The binder covered a patch of loops and neighbouring helices on the MIP18 family-like domain-containing protein, where aliphatic and aromatic side chains lay among a few acidic ones. The binder was an antibody Fv, with VH and VL each numbered sequentially. All structures and effects on binding came from computation, not measurement.

Target sequence: MAFPTSEEILEKLKAIYDPEIPVNIVDLGLIYGVETDEENKKVIVTMTLTAPGCPLAQMIVQMVKETVSQMEGVEDVEVKVTFDPPWNINMISEEGKKILRMYGYDI

Starting design: VH: EVQLVQSGAEVKKPGSSVKVSCKASGYSFFSDRLHWVRQAPGQGLEWIGEILPIIDARKYNQKFKDRATLTVDKSTSTAYMELSSLRSEDTAVYYCAREYPHYGMGAFDVWGQGTLVTVSS VL: DIQMTQSPSSVSASVGDRVTITCKASQSVSNNVAWYQQKPGKSPKLLIYKDSSRQSGVPSRFSDSGSGTDFTLTISSLQPEDFATYFCQQDTKTTVTFGGGTKVEIK

Computed backbone of the complex, before any changes:
């Protein structure tokens, strides 16, 4: 199988962590969607940022692009950043909330 | 350069609430943890809690969990600490402080100038 | 909660003296003990943090040592500007705790 499924792409993205938050970007709720176009060997990742204009947030976008681009069978990656809907704390997965509670956050 | 500038001194009656502001400048407000620490006259430092603005998450010293509320206004780069049901023992200087955002640091490298809150009947 | 027991509560010393301040944690903590100096009417100032790193502008006469539960701050040759109160701080994943402070006074 040369081209990844959306689920395989999401699993790969769980390896990406925010530099300051001990939760991966998928469990943080930053990935709004993953679309595949196998015919064109293209992946479209729709994601958000918790803070527009922060240099560390732009680093996460670059890591997403690089990570997906390295996957076998992928020739083109588009990362779409959106703030609609705006990210909020309730978008953090239950697994992400569990980790944050271990760090003492009231979530 | 990073600065934290706090609101002015307040005199409050027992049973009321106080809301202290802490305006950040010279740095991206969202990437750093902000802490609130108080110091009663002649006493040591007491941690109240932390807010992580980037995800709008908080943790509190258990002593203050039922009375303290930490908030942020991202549009003005301002953090707030509200303490309710004030008592005379809440008389203290209240500080905001930035935790430097390297992993495992836990140290506060920039402090606000402090806000004296006096609670008297 | 982890308690930090700081001793002595005060010390009278002369310029040129070696001053040692200790903090004892109620449980083993990581190497994340920080030290602060506070002068009357001023905010605390960070001196030393993780792995005995001195904050920029802090003189080399300030050093720390220790691990586990026992930590020390040493001023190798006390200067007139060093008369102040000193605090230790630990940070677990969940809480921050300060020592009770040590006032260094002129003899």
């Amino acid at each position: 199988m040369a081209f990844p499924t959306s689920e395989e792409i999401l699993e790969k993205l769980k390896a990406i962590y925010d530099p300051e938050i001990p939760v991966n970007i998928v469990d943080l709720g930053l990935i709004y969607g993953v679309e595949t176009d196998e015919e064109n060997k293209k992946v479209i990742v729709t994601m958000t940022l918790t803070a527009p204009g922060c240099p560390l947030a732009q680093m996460i976008v670059q890591m997403v692009k690089e990570t997906v681009s390295q996957m076998e069978g992928v020739e083109d990656v588009e990362v779409k950043v959106t703030f609609d809907p705006p990210w909020n704390i309730n978008m953090i997965s239950e697994e992400g909330k569990k980790i944050l509670r271990m760090y003492g956050y009231d979530i | 350069e990073v600065q934290l500038v706090q609101s002015g001194a307040e005199v409050k009656k027992p049973g009321s609430s106080v809301k202290v502001s802490c305006k950040a400048s010279g740095y991206s407000f969202f990437s750093d943890r902000l802490h609130w620490v108080r110091q009663a006259p002649g006493q040591g430092l007491e941690w109240i809690g932390e807010i992580l603005p980037i995800i709008d998450a908080r943790k509190y010293n258990q002593k203050f969990k039922d009375r303290a509320t930490l908030t942020v206004d991202k549009s003005t780069s301002t953090a707030y600490m509200e303490l309710s049901s004030l008592r005379s023992e809440d008389t203290a200087v209240y500080y905001c402080a930035r935790e430097y955002p390297h992993y495992g640091m836990g140290a506060f490298d920039v402090w606000g100038q402090g806000t004296l809150v006096t609670v008297s009947s | 909660d982890i308690q930090m027991t700081q001793s002595p509560s005060s010390v009278s010393a002369s310029v040129g003296d070696r001053v040692t301040i200790t903090c004892k944690a109620s449980q083993s903590v990581s190497n994340n003990v920080a030290w602060y100096q506070q002068k009357p009417g001023k905010s605390p100032k960070l001196l030393i943090y993780k792995d005995s790193s001195r904050q920029s502008g802090v003189p080399s006469r300030f050093s720390d040592s220790g691990s586990g539960t026992d930590f020390t701050l040493t001023i190798s040759s006390l200067q007139p500007e060093d008369f102040a109160t000193y605090f230790c701080q630990q940070d677990t994943k969940t809480t921050v705790t300060f020592g009770g402070g040590t006032k260094v006074e002129i003899k």

In round 1, VH R58->A was worth a look, because it was predicted to impair binding. This CDR-H2 residue made a backbone-to-backbone hydrogen bond with target D106, which alanine kept. Only the packing of VL T94 against target G104 disappeared, so the contacts did not clearly explain the loss. Arginine stayed.

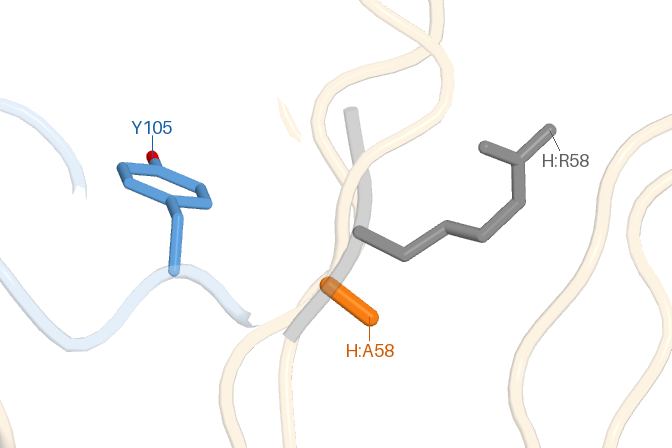
VH R58->A is shown near target Y105, with the old side chain gray, the new one orange and the target blue. Each close-up shows one of several predicted models, with close polar atoms joined by dashes; the text goes by what most predictions agree on, which may be fewer bonds.

When VH E50->F and VH L52->W were introduced into the starting design in round 2, predicted binding was greatly weakened. Both original CDR-H2 residues had rested against target Y105, and the glutamate had also hydrogen-bonded to it. The variant could not be placed reliably on the target. Two large rings may have crowded the tyrosine while removing its polar partner, but neither replacement could be blamed alone. Both were dropped.

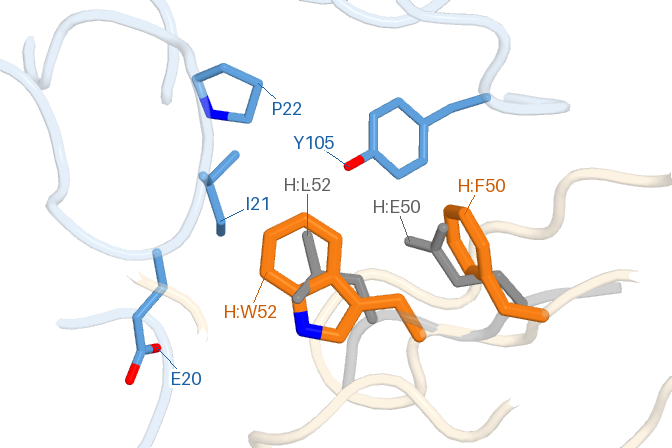
VH E50->F and L52->W are shown with target E20, I21, P22 and Y105.

In round 3, the binder bearing VH I55->V and VH Y103->I was predicted to engage the target less tightly than the starting design. In CDR-H2, I55 had nestled against target I21, W87 and L100. The shorter valine kept W87 and met target I92, but lost the other two. VH position 103, in CDR-H3, had no stable contact before or after. Poorer hydrophobic filling at position 55 was thus the likelier cause, though it was not isolated. Neither replacement was kept.

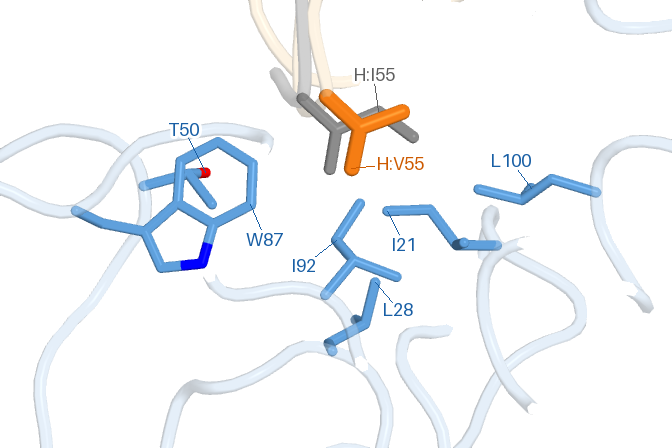
VH I55->V is shown with target I21, L28, T50, W87, I92 and L100.

VH A57->Y drew attention in round 4, because it severely impaired modelled binding. The small CDR-H2 alanine had sat against target Y105, and with tyrosine no dependable bound arrangement emerged. The space was probably too tight for a rigid aromatic ring, and the replacement was discarded.

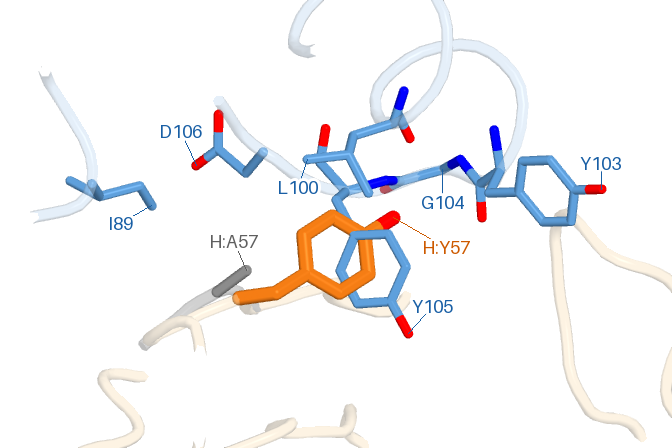
VH A57->Y, laid onto the earlier design's pose, is shown with target I89, L100, Y103, G104, Y105 and D106.

When VH R33->P was introduced in round 5, predicted binding was essentially unchanged. The CDR-H1 arginine had hydrogen-bonded to target Y105 and the backbone of target E20, whereas proline only grazed E20. The binder shifted, losing the contacts of VH F30 with target A51 and VL T94 with target G104. Perhaps in compensation, VH R58 gained a salt bridge and hydrogen bond to target D106, and VH H102 met target E20. The starting design remained the best design so far.

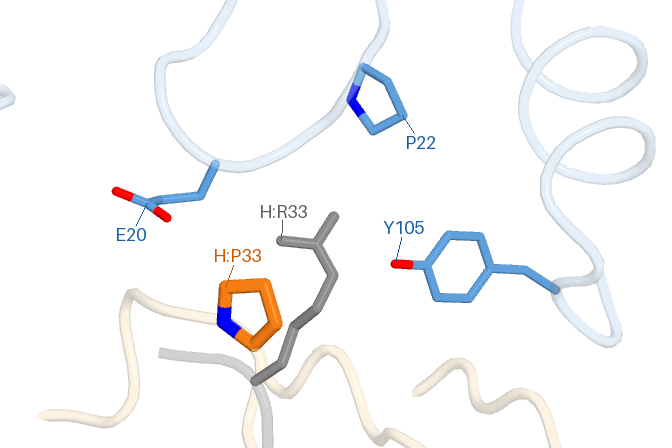
VH R33->P is shown with target E20, P22 and Y105.

In round 6, the binder bearing VH A57->L was expected to hold the target about as tightly as the best design so far. Leucine kept the contact with target Y105 and reached target I89 and I107. However, VH I55 lost target L100, and VL T94 lost target G104. The longer side chain seemed to gain hydrophobic contact at the expense of packing elsewhere, and it was not adopted.

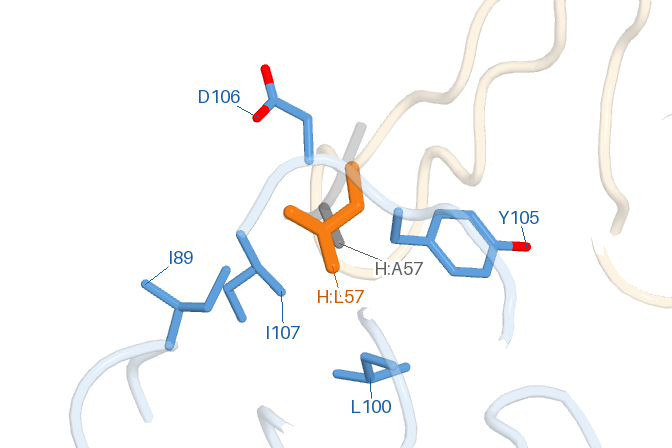
VH A57->L is shown with target I89, L100, Y105, D106 and I107.

The pairing of VH D32->H and VH I54->S merited a look in round 7, because it improved predicted binding. Position 32, in CDR-H1, had no lasting target contact in either form. In CDR-H2, I54 had leaned on target I21 and made a backbone hydrogen bond to target T50. Serine only brushed those residues and target W87, while neighbouring VH I55 gained packing against T50. A smaller residue may have let I55 settle, or removing a negative charge may have helped near an acidic surface. The two effects were not separated, and both replacements were carried forward.

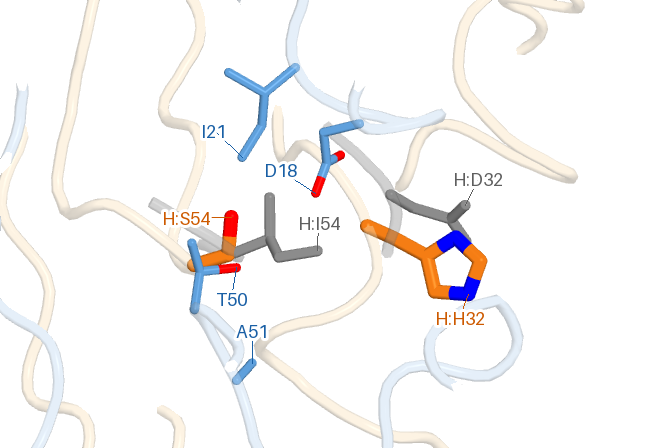
VH D32->H and I54->S are shown with target D18, I21, T50 and A51.

When VH R33->P was introduced into this updated design in round 8, computed binding stayed about the same. Here arginine made a salt bridge with target E20 as well as its hydrogen bonds to target E20 and Y105. Proline gave these up for a glancing touch on E20. Polar bonds may yield little net benefit once the cost of shedding water is paid. Arginine was retained.

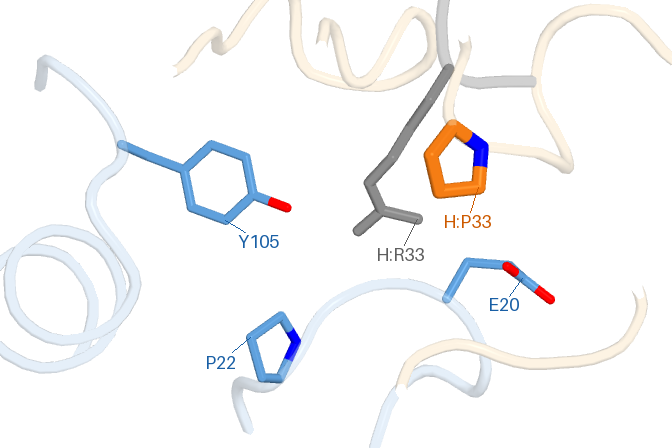
VH R33->P is shown beside target E20, P22 and Y105.

In round 9, the binder bearing VH A57->V was predicted to engage the target more tightly than the best design so far. Valine kept target Y105 and added target I107, while adjacent VH R58 gained packing, a backbone hydrogen bond and a salt bridge with target D106. A compact branched side chain apparently filled space that alanine left empty, without leucine's trade-offs or tyrosine's bulk, although those two had been tried on the starting design. Valine was carried forward.

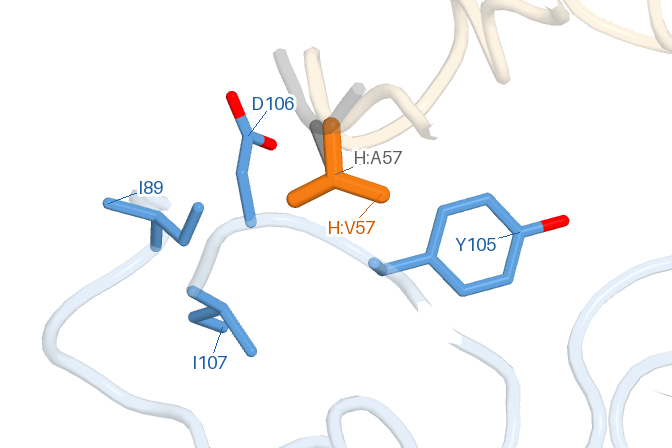
VH A57->V is shown with target I89, Y105, D106 and I107.

VL D51->G was worth noting in round 10, because it hardly moved predicted binding. Neither residue at this CDR-L2 position held a steady contact with the target. Elsewhere, VH H102 picked up target P19 while VH Y103 let go of target P22, plausibly an even exchange. The replacement was not kept.

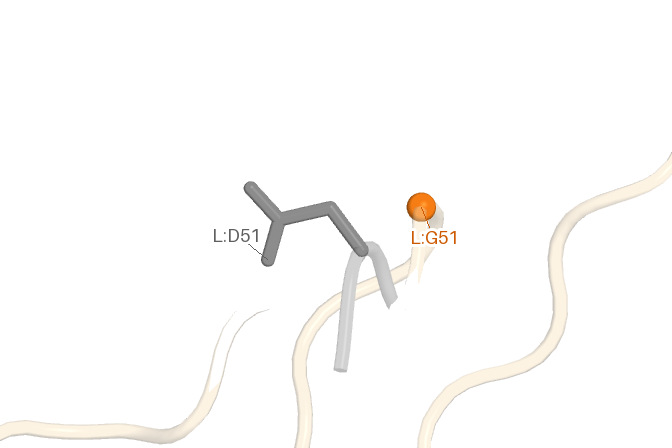
VL D51->G is shown with no target residue close enough to be drawn.

When VH F30->T and VH R33->P entered the best design so far in round 11, modelled binding was left essentially unchanged. In CDR-H1, phenylalanine's packing against target A51 gave way to light touches on target E20 and A51, and proline lay against E20 without arginine's polar bonds. VH I55 also lost target L100. New hydrogen bonds from VH S54 to target E20 and VH Y103 to target Y105, plus contact between VH H102 and target P19, may have made up the difference. The pair was set aside.

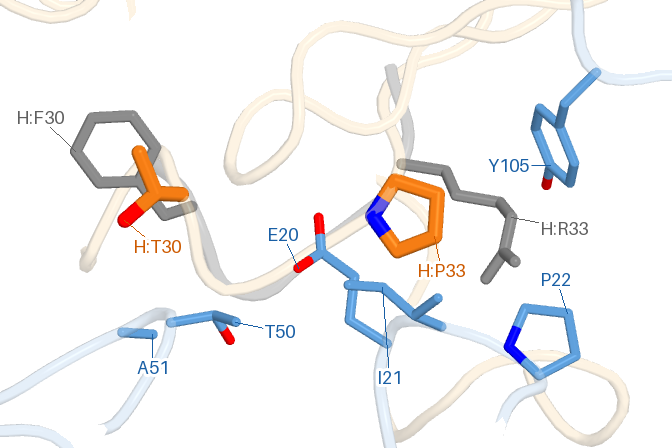
VH F30->T and R33->P are shown with target E20, I21, P22, T50, A51 and Y105.

In round 12, the binder bearing VL T94->I was computed to bind about as tightly as the best design so far. Either side chain at this CDR-L3 position rested on target Y103, suggesting that extra hydrophobicity added little. VH S31 gained contact with target L56, and VH R58 lost its packing against target D106. Threonine stayed.

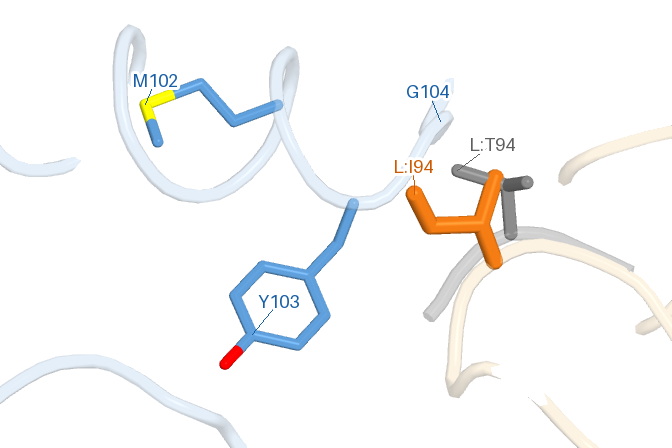
VL T94->I is shown with target M102, Y103 and G104.

VL K93->T was of interest in round 13, because it left predicted binding about where it was. Threonine lay against target Y103 as lysine had, so this CDR-L3 contact seemed not to need a positive charge. VH S31 reached target L56, and VH H102 met target P19 and hydrogen-bonded to target E20, without evident benefit. Lysine was retained.

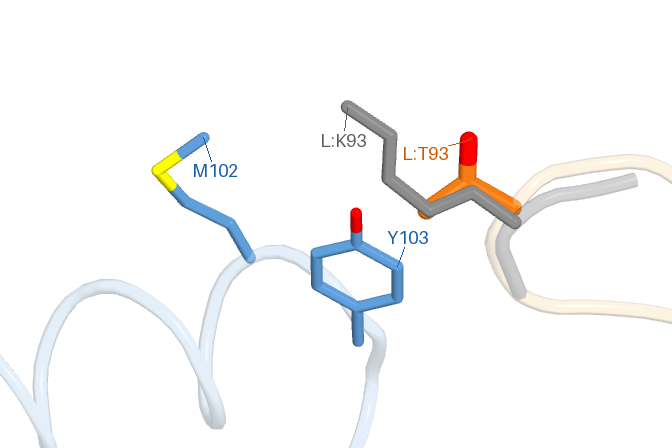
VL K93->T is shown with target M102 and Y103.

When VH Y103->L was introduced in round 14, expected binding was essentially unchanged. In the best design so far, this CDR-H3 tyrosine made a backbone hydrogen bond to target E20 and lay against target E20, P22 and Y103. Leucine merely skimmed target P19, and VH R58 lost its added contacts with target D106, including the salt bridge. The contacts did not explain why these losses cost so little. Tyrosine stayed.

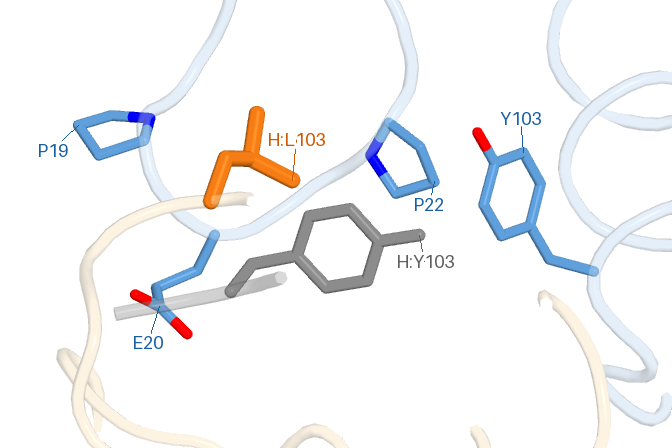
VH Y103->L is shown with target P19, E20, P22 and Y103.

In round 15, the binder bearing VH S28->T and VH R33->P was predicted to engage the target about as tightly as the best design so far. The CDR-H1 serine had grazed target C54 and P55, and threonine sat more firmly against C54. Proline again gave up the polar bonds to target E20 and Y105, and VH I55 lost target L100. The gain and losses may have been small or offsetting, and neither replacement was adopted.

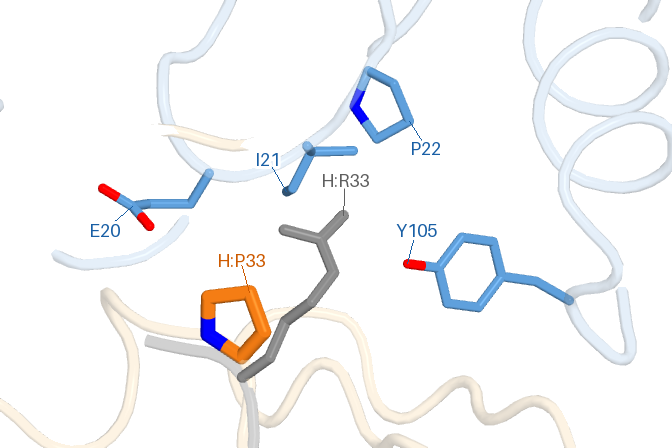
VH R33->P is shown with target E20, I21, P22 and Y105.

The overall best design came from round 9 and carried VH D32->H, I54->S and A57->V. It was predicted to bind far better than the starting design, and its interface was modelled with confidence.

Final design: VH: EVQLVQSGAEVKKPGSSVKVSCKASGYSFFSHRLHWVRQAPGQGLEWIGEILPSIDVRKYNQKFKDRATLTVDKSTSTAYMELSSLRSEDTAVYYCAREYPHYGMGAFDVWGQGTLVTVSS VL: DIQMTQSPSSVSASVGDRVTITCKASQSVSNNVAWYQQKPGKSPKLLIYKDSSRQSGVPSRFSDSGSGTDFTLTISSLQPEDFATYFCQQDTKTTVTFGGGTKVEIK

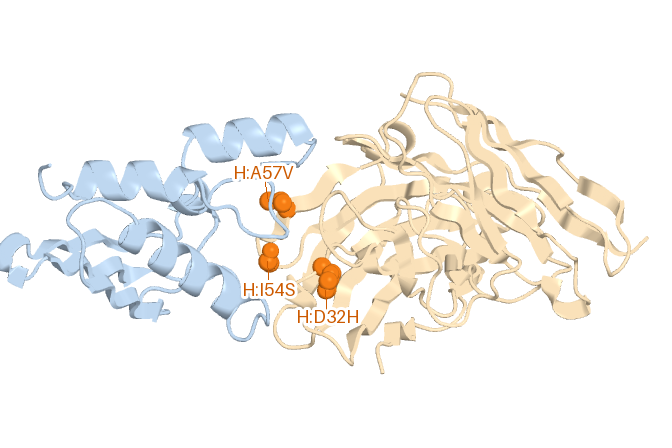
The final complex is shown with the target pale blue, the binder pale orange and the side chains that differ from the start as orange spheres.

Overall, the predictions favored an interface carried by VH CDR-H2. They favored VH E50 and L52 against target Y105, isoleucine at VH 55 against target I21, T50, W87 and L100, a compact hydrophobic valine at VH 57 beside target Y105 and I107, and arginine at VH 58 next to target D106. A small serine at VH 54 was favored jointly with histidine at VH 32. VH 33 and 103 and VL 93 and 94 touched the target but tolerated the single replacements tried. The changes to avoid, by these predictions, were an aromatic ring at VH 57, paired large aromatics at VH 50 and 52, alanine at VH 58 and probably a shorter side chain at VH 55.